The binder covered a patch made of one helix face, parts of the neighboring strands and several loops on a JAB domain-containing protein from Bacillaceae. The target sequence shown may be a single domain of that protein.

Target: MKELLFNLPDGRTLFIREPAIQKMLGYQQSNENDCEAGGILIGRILIENNHFIIDEVSEPYPTDTRKRHRFIRSQKGHQEYFNALWEEYEGRCFYLGEWHTHPEKVPLPSTVDRRGWRENLSLLYETDSLFFIIVGTEKIKVWYGKCGTGEIACMEGGWENERKTSKKTI

Starting binder: MIDYSEYSPEELDEAEKFAKELLKKIKNGGLSQEEKRELVKEYSEKLGNLWPLVRTALSMSLPGAEDIDEHVEFAFKYFRRKAAE

Structure prediction before any mutation:
Amino acid sequence: MKELLFNLPDGRTLFIREPAIQKMLGYQQSNENDCEAGGILIGRILIENNHFIIDEVSEPYPTDTRKRHRFIRSQKGHQEYFNALWEEYEGRCFYLGEWHTHPEKVPLPSTVDRRGWRENLSLLYETDSLFFIIVGTEKIKVWYGKCGTGEIACMEGGWENERKTSKKTI
Amino acid sequence: MIDYSEYSPEELDEAEKFAKELLKKIKNGGLSQEEKRELVKEYSEKLGNLWPLVRTALSMSLPGAEDIDEHVEFAFKYFRRKAAE
């Protein structure tokens, strides 16, 4: 499998590690009855160049709401998951945003998604940026949000590092 | 990186109080994004050397308004443990 690479408007790069990609792909809404899934993004900010790496994602918990066209993340479960990682890495990992699935091939955010993203961007974080991932049935799309301003842009990318060994284009 | 050993127990208690106060204002107060930004700036200037502790604790609380005190307390339990090492 391969990591995915996306470019931020300011020249920094987002890398999404293979284990995180595989977890999200496991919830793709490939069948008519599949409900939306989602979670949080956790990772690193590289000191030298301020590039971002998503190392971990949380997965749905029983307290979350999952419907065909809606995912509502409860804080319970996901907060404990992040706390455990944060303690394990002695504070060297960060909340970097949210992911969820859509049943369409090439996903676009709903009005509800955009409103929730702006709300999240108004809070206090270690990062100056959050990422919002929507996993469609054929494409993974990523949006960049600037903390403080709330500006949101679709990111260029989704390039695979190991094309010959990968069976999916994302 | 924060050097937790430089903080007294009294400073840790004070920082925890401010972290709870600020997080509640940000999550529960109905503030605009600009008002939240101004509030954070005000606290960062007011708190001086306590600000790194408060900022770290706030950044660990995921979006959502549930259990604010509990999440701040988790962070400060960790800070106190590190200060004692």

In the starting model, the binder's helices 2 and 3 lay along the target's Ser122 to Glu126. Helix 3, the following loop and helix 4 covered the target helix bearing Gln79, Phe82, Asn83, Trp86 and Glu87. Each trial made one or two swaps in the incumbent, the best binder so far, and was compared with it. All structures and outcomes were computed, and none was confirmed by experiment.

## Trial 1: W51V

W51V was predicted to bind more weakly than the starting design. Trp51, in binder helix 3, had rested against the target's Leu124, whereas valine made no lasting contact and was probably too short to reach. The binder also lost hydrogen bonds from Gln33 to the target's Gly148 and from Ser59 to its Glu126.

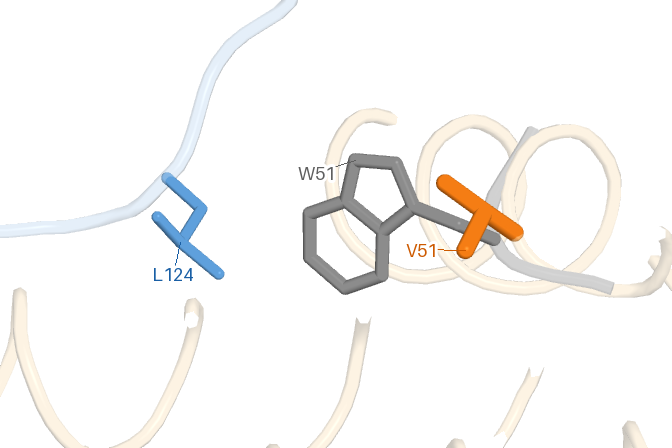
W51V near Leu124, with the old side chain in gray, the new one in orange and target residues in blue. Each close-up shows one of several predicted models, with close polar atoms joined by dashes; the text counts only contacts that most of the models share.

## Trial 2: Q33P

Q33P was favored by the calculation and became the incumbent. Like the glutamine, Pro33 sat against the target's Ser122, but it gave up the hydrogen bond to the target's Gly148 backbone. The contacts did not explain the gain, though proline may have steadied the start of binder helix 2.

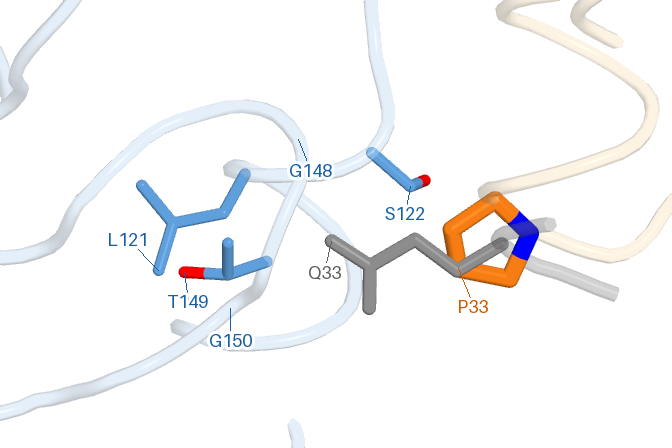
Q33P with the target's Ser122 and Gly148.

## Trial 3: T56A

The T56A variant was expected to be a weaker binder. Thr56, in binder helix 3, had leaned on the target's Trp86, while alanine only grazed its Glu126. The binder's Tyr78 also lost contact with the target's Glu87. Scattered new contacts apparently did not make up for leaving the tryptophan less covered.

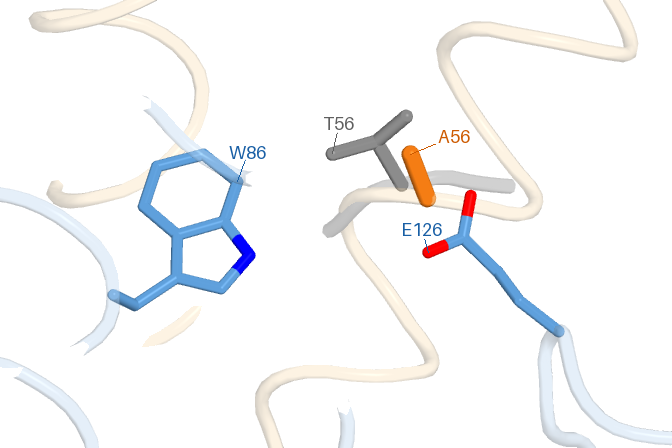
T56A with the target's Trp86 and Glu126.

## Trial 4: T56N + R81K

The calculation disfavored T56N + R81K. The binder's Asn56 traded packing on the target's Trp86 for hydrogen bonds to its Glu126, which the binder's Ser59 no longer contacted. In helix 4, Lys81 lost the salt bridge that arginine had made with the target's Glu87. Either swap could have been responsible, although both replacements tried for Thr56 gave up its Trp86 contact.

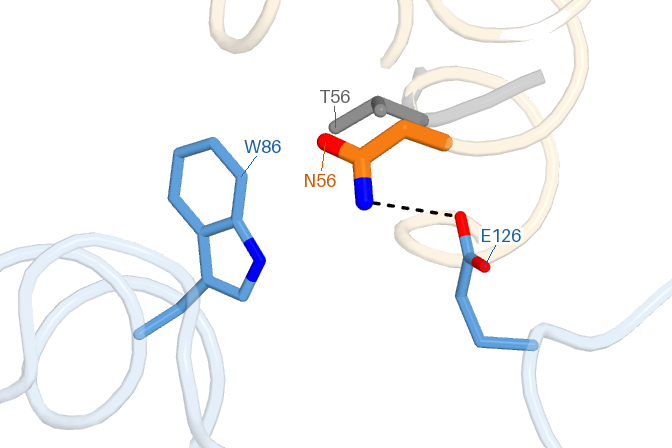
T56N with the target's Trp86 and Glu126.

## Trial 5: A65S

A65S left predicted binding about the same, and the incumbent stayed. Both alanine and serine in this binder loop only brushed the target's Gln75. The binder's His71 gained packing and a hydrogen bond with Gln75, to no evident benefit.

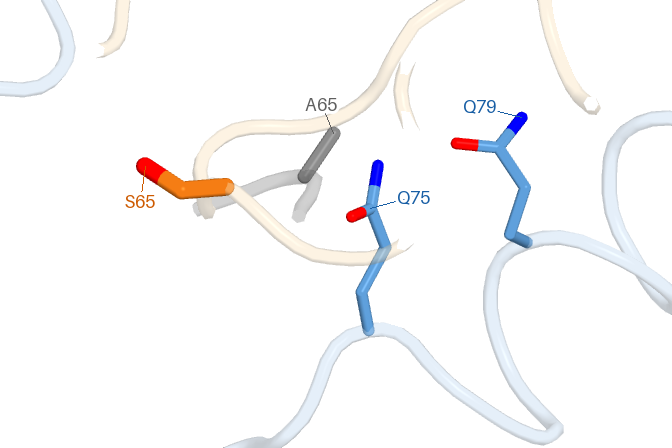
A65S near the target's Gln75 and Gln79.

## Trial 6: S59H

With S59H, the design was predicted to bind more weakly. Histidine kept serine's contacts with the target's Tyr125 and Glu126, hydrogen bond included, and also reached its Leu124. However, the binder's Leu58 came off Leu124, and its Arg55 lost a hydrogen bond to the Tyr125 backbone. The ring may have crowded helix 3 against this target loop.

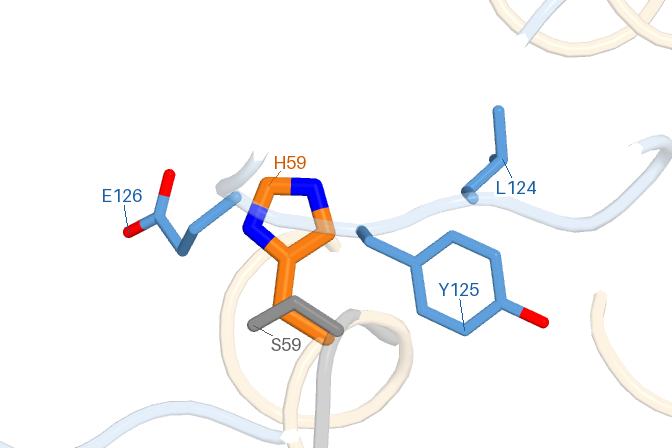
S59H with the target's Leu124, Tyr125 and Glu126.

## Trial 7: P33L + P63I

P33L + P63I was expected to be a much weaker binder. The binder's Leu33 still met the target's Ser122. In the binder loop, Ile63 kept the target's Asn120 and Leu123 and added Glu119, but lost proline's packing on Tyr95 and its backbone hydrogen bond to Arg73. This suggested a distorted loop, but removing both prolines together left their separate roles unresolved.

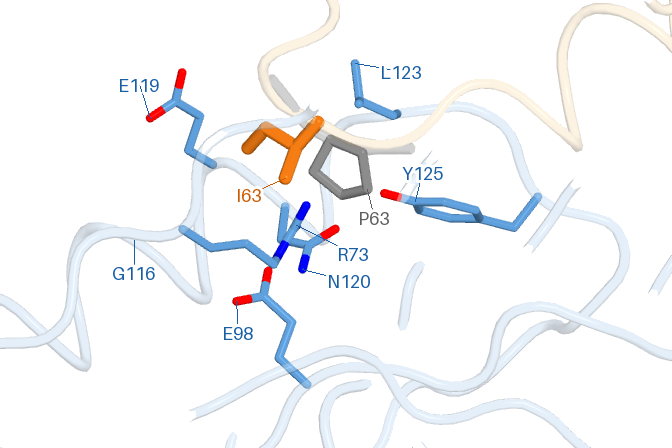
P63I among the target's Arg73, Glu119, Asn120 and Leu123.

## Trial 8: D67I + F79E

The calculation strongly disfavored D67I + F79E. Binder loop position 67 had no stable target contact before or after, and Phe79 in binder helix 4 had merely skimmed the target's Trp86, a contact that glutamate lacked. Elsewhere, the binder's Pro63 left the target's Leu123, and its Arg55 lost the bond to Tyr125. One or both swaps may have disturbed the binder's own fold, for example by placing a charge among nonpolar side chains.

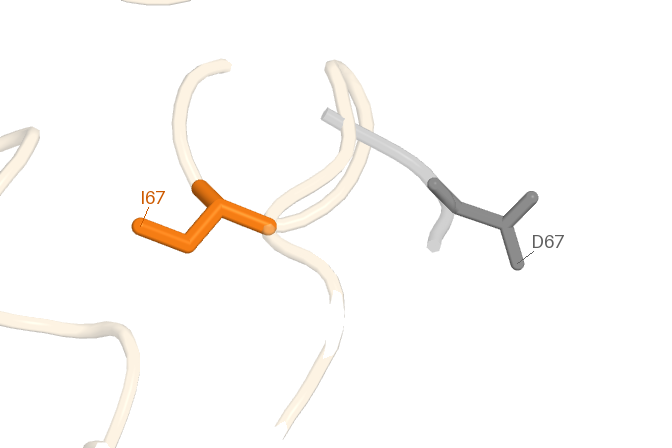
D67I, with the old binder laid onto the new pose and no target residue close enough to be drawn.

## Trial 9: F74Y

F74Y was predicted to bind about as tightly as the incumbent and was not carried forward. The ring, in binder helix 4, stayed against the target's Asn83 and added packing and a hydrogen bond with its Glu87. An exposed hydrogen bond competes with water, which may be why it brought no clear gain.

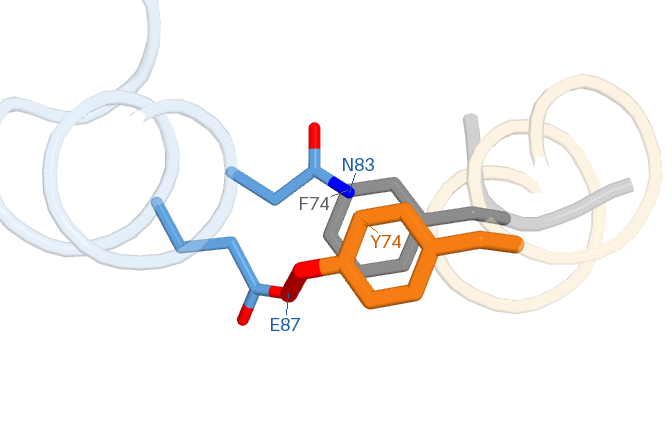
F74Y with the target's Asn83 and Glu87.

## Trial 10: F74L

F74L was predicted to bind far more weakly. Leucine still touched the target's Asn83, and although the binder's Lys36 lost packing on the target's Ser122, other contacts formed. These changes hardly explained so large a drop. Since tyrosine was tolerated, binder position 74 seemed to need a broad aromatic ring, perhaps partly to support the fold.

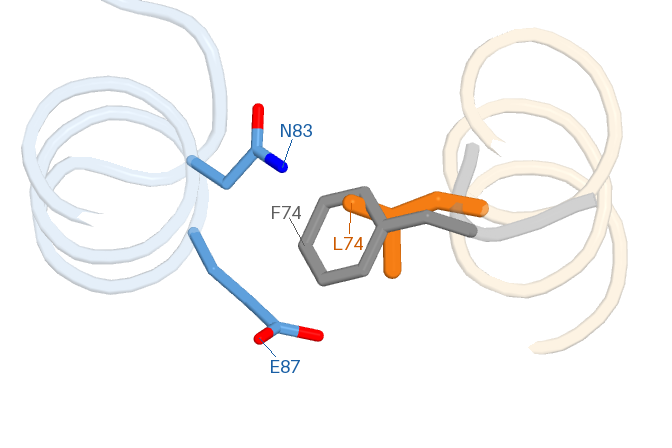
F74L beside the target's Asn83 and Glu87.

## Trial 11: R55K

The R55K variant was expected to be a stronger binder and replaced the incumbent. Arg55, in binder helix 3, had hydrogen-bonded to the target's Tyr125 backbone, while lysine made only glancing contact with its Leu124 and Glu126. The positive charge remained near the glutamate, but the contacts offered no reason for the improvement.

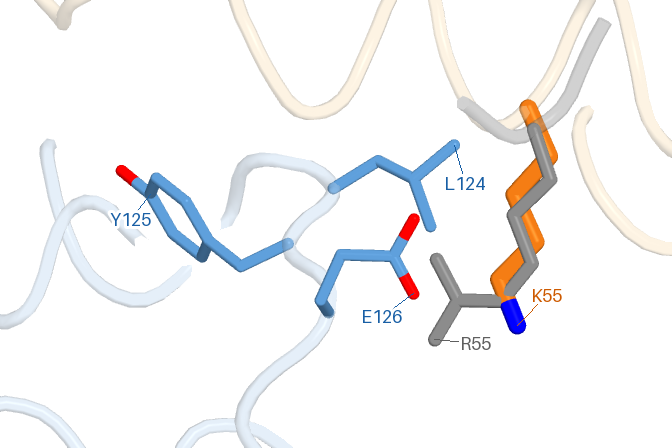
R55K along the target's Leu124, Tyr125 and Glu126.

## Trial 12: K36H + R81K

K36H + R81K was disfavored by the calculation. Lys36, in binder helix 2, had both packed against and hydrogen-bonded to the target's Ser122. Histidine bonded to that residue's backbone and shifted its packing to the target's Leu123 and Leu124. The binder's Lys81 kept the salt bridge to the target's Glu87 this time, which pointed toward position 36 without isolating it.

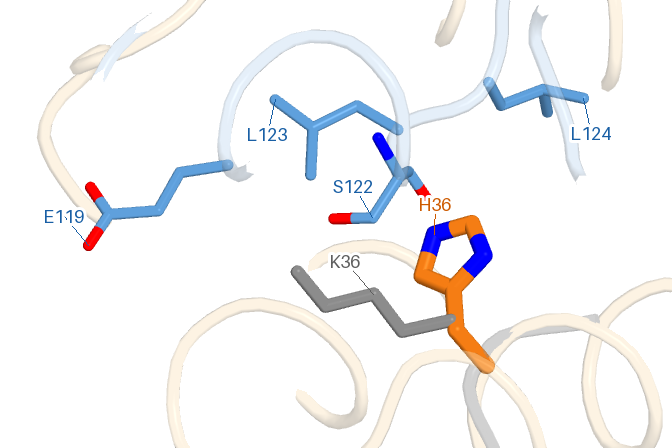
K36H with the target's Ser122, Leu123 and Leu124.

## Trial 13: K36M

On its own, K36M gave a design predicted to bind more weakly. Methionine lacks lysine's amino group, and it lost the hydrogen bond to the target's Ser122, only brushing that residue and Leu123. The binder's Pro33 also left Ser122, and its Arg37 lost a hydrogen bond to the target's Gly148 backbone. Lysine's long reach and polar tip probably helped hold helix 2 in place.

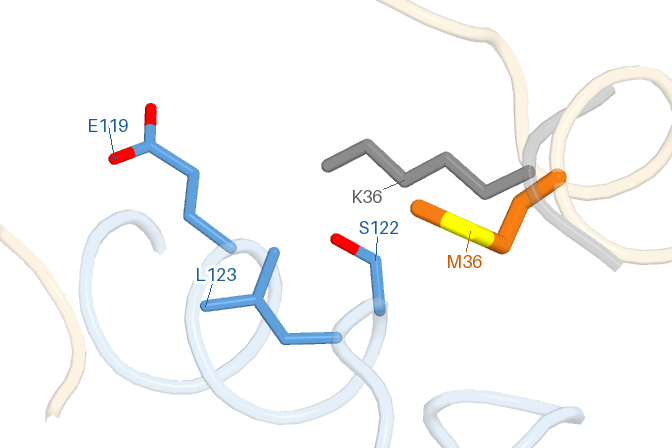
K36M near the target's Ser122 and Leu123.

## Trial 14: M60P

M60P was expected to be a far weaker binder. Proline kept methionine's backbone hydrogen bond to the target's Gln79 and its packing on Trp86, but lost Phe82. Farther off, the binder's Lys36, Arg37 and Trp51 all lost target contacts. Proline cannot donate a helical hydrogen bond, so it may have bent the end of helix 3 and shifted the binder.

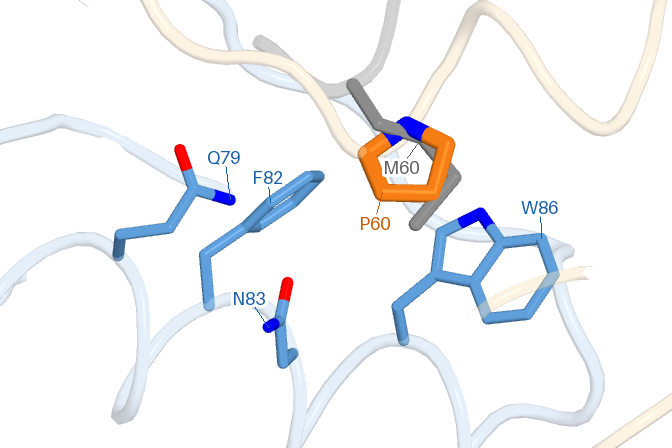
M60P with the target's Gln79, Phe82 and Trp86.

## Trial 15: L58V + M60T

L58V + M60T was predicted to bind more tightly and became the incumbent. Both smaller side chains in helix 3 preserved the old contacts: Val58 with the target's Leu124, and Thr60 with its Phe82 and Trp86, plus the backbone hydrogen bond to Gln79. The binder's Ile26 now reached the target's Leu123, and its Phe74 reached Trp86. Less bulk may have allowed a closer fit, though neither swap could be credited alone.

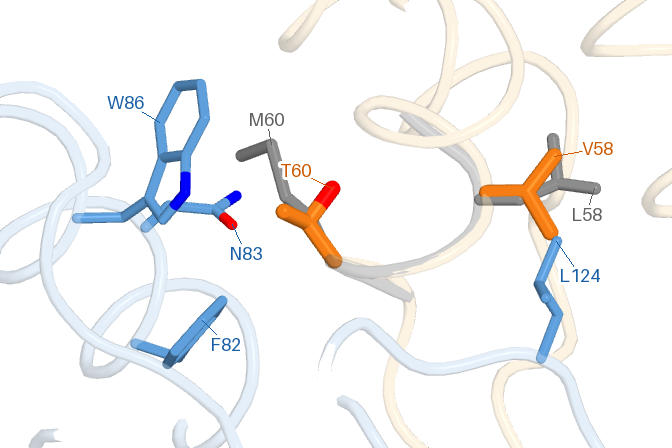
L58V + M60T with the target's Phe82, Asn83, Trp86 and Leu124.

## Trial 16: E66K + Y78F

The calculation rated E66K + Y78F about level with the incumbent, which was retained. In the binder loop, Lys66 lost the backbone hydrogen bond that Glu66 had made to the target's Gln75. In helix 4, Phe78 stayed on the target's Trp86 and exchanged Glu87 for Glu90. The binder's Thr56 also gained a hydrogen bond to the target's Glu126. These changes may have been minor or may have offset each other.

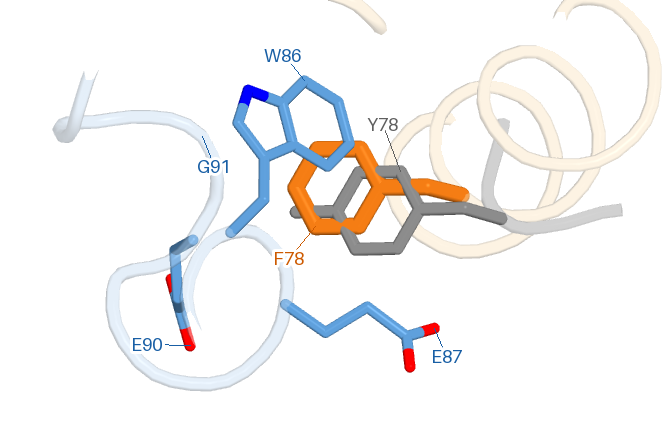
Y78F with the target's Trp86, Glu87 and Glu90.

## The final design and the target's preferences

The best design came from trial 15 and carried Q33P + R55K + L58V + M60T. It was predicted to bind far more tightly than the starting design, and its interface was modelled with confidence.

Final binder: MIDYSEYSPEELDEAEKFAKELLKKIKNGGLSPEEKRELVKEYSEKLGNLWPLVKTAVSTSLPGAEDIDEHVEFAFKYFRRKAAE

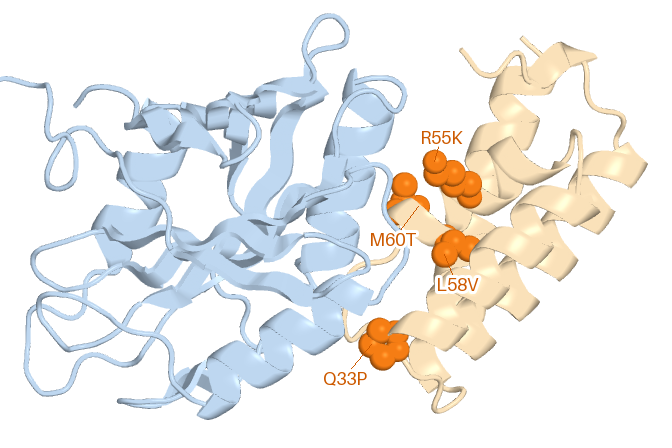
The whole final complex, with the target in pale blue, the binder in pale orange and side chains that differ from the start as orange spheres.

The predictions favored covering two nonpolar areas of the target. Around its Leu123 and Leu124, the binder used Ile26, Val40, Val58 and a large side chain at Trp51. On its Phe82 and Trp86 face, the binder used compact threonines at 56 and 60 and aromatic rings at 74 and 78, with phenylalanine or tyrosine accepted at 74. Between these areas, the binder's Leu62, never varied, nestled among the target's Ile40, His78, Gln79, Phe82 and Tyr95, while the binder's Pro63 also met Tyr95.

At the edges, the predictions favored the binder's Pro33 and Lys36 beside the target's Ser122, lysine over arginine at 55, and a small serine at 59. The binder's Arg37 and Arg81 supplied polar links to the target's Gly148 and Glu87, though neither was tested alone.

The calculation disfavored shrinking the binder's Trp51 or Thr56, putting leucine at 74, adding bulk at 59, removing the polar tip at 36 and placing proline at 60. The pairs P33L + P63I and D67I + F79E were also strongly disfavored. Extra hydrogen bonds were no guarantee of tighter predicted binding, and two favored swaps each gave one up.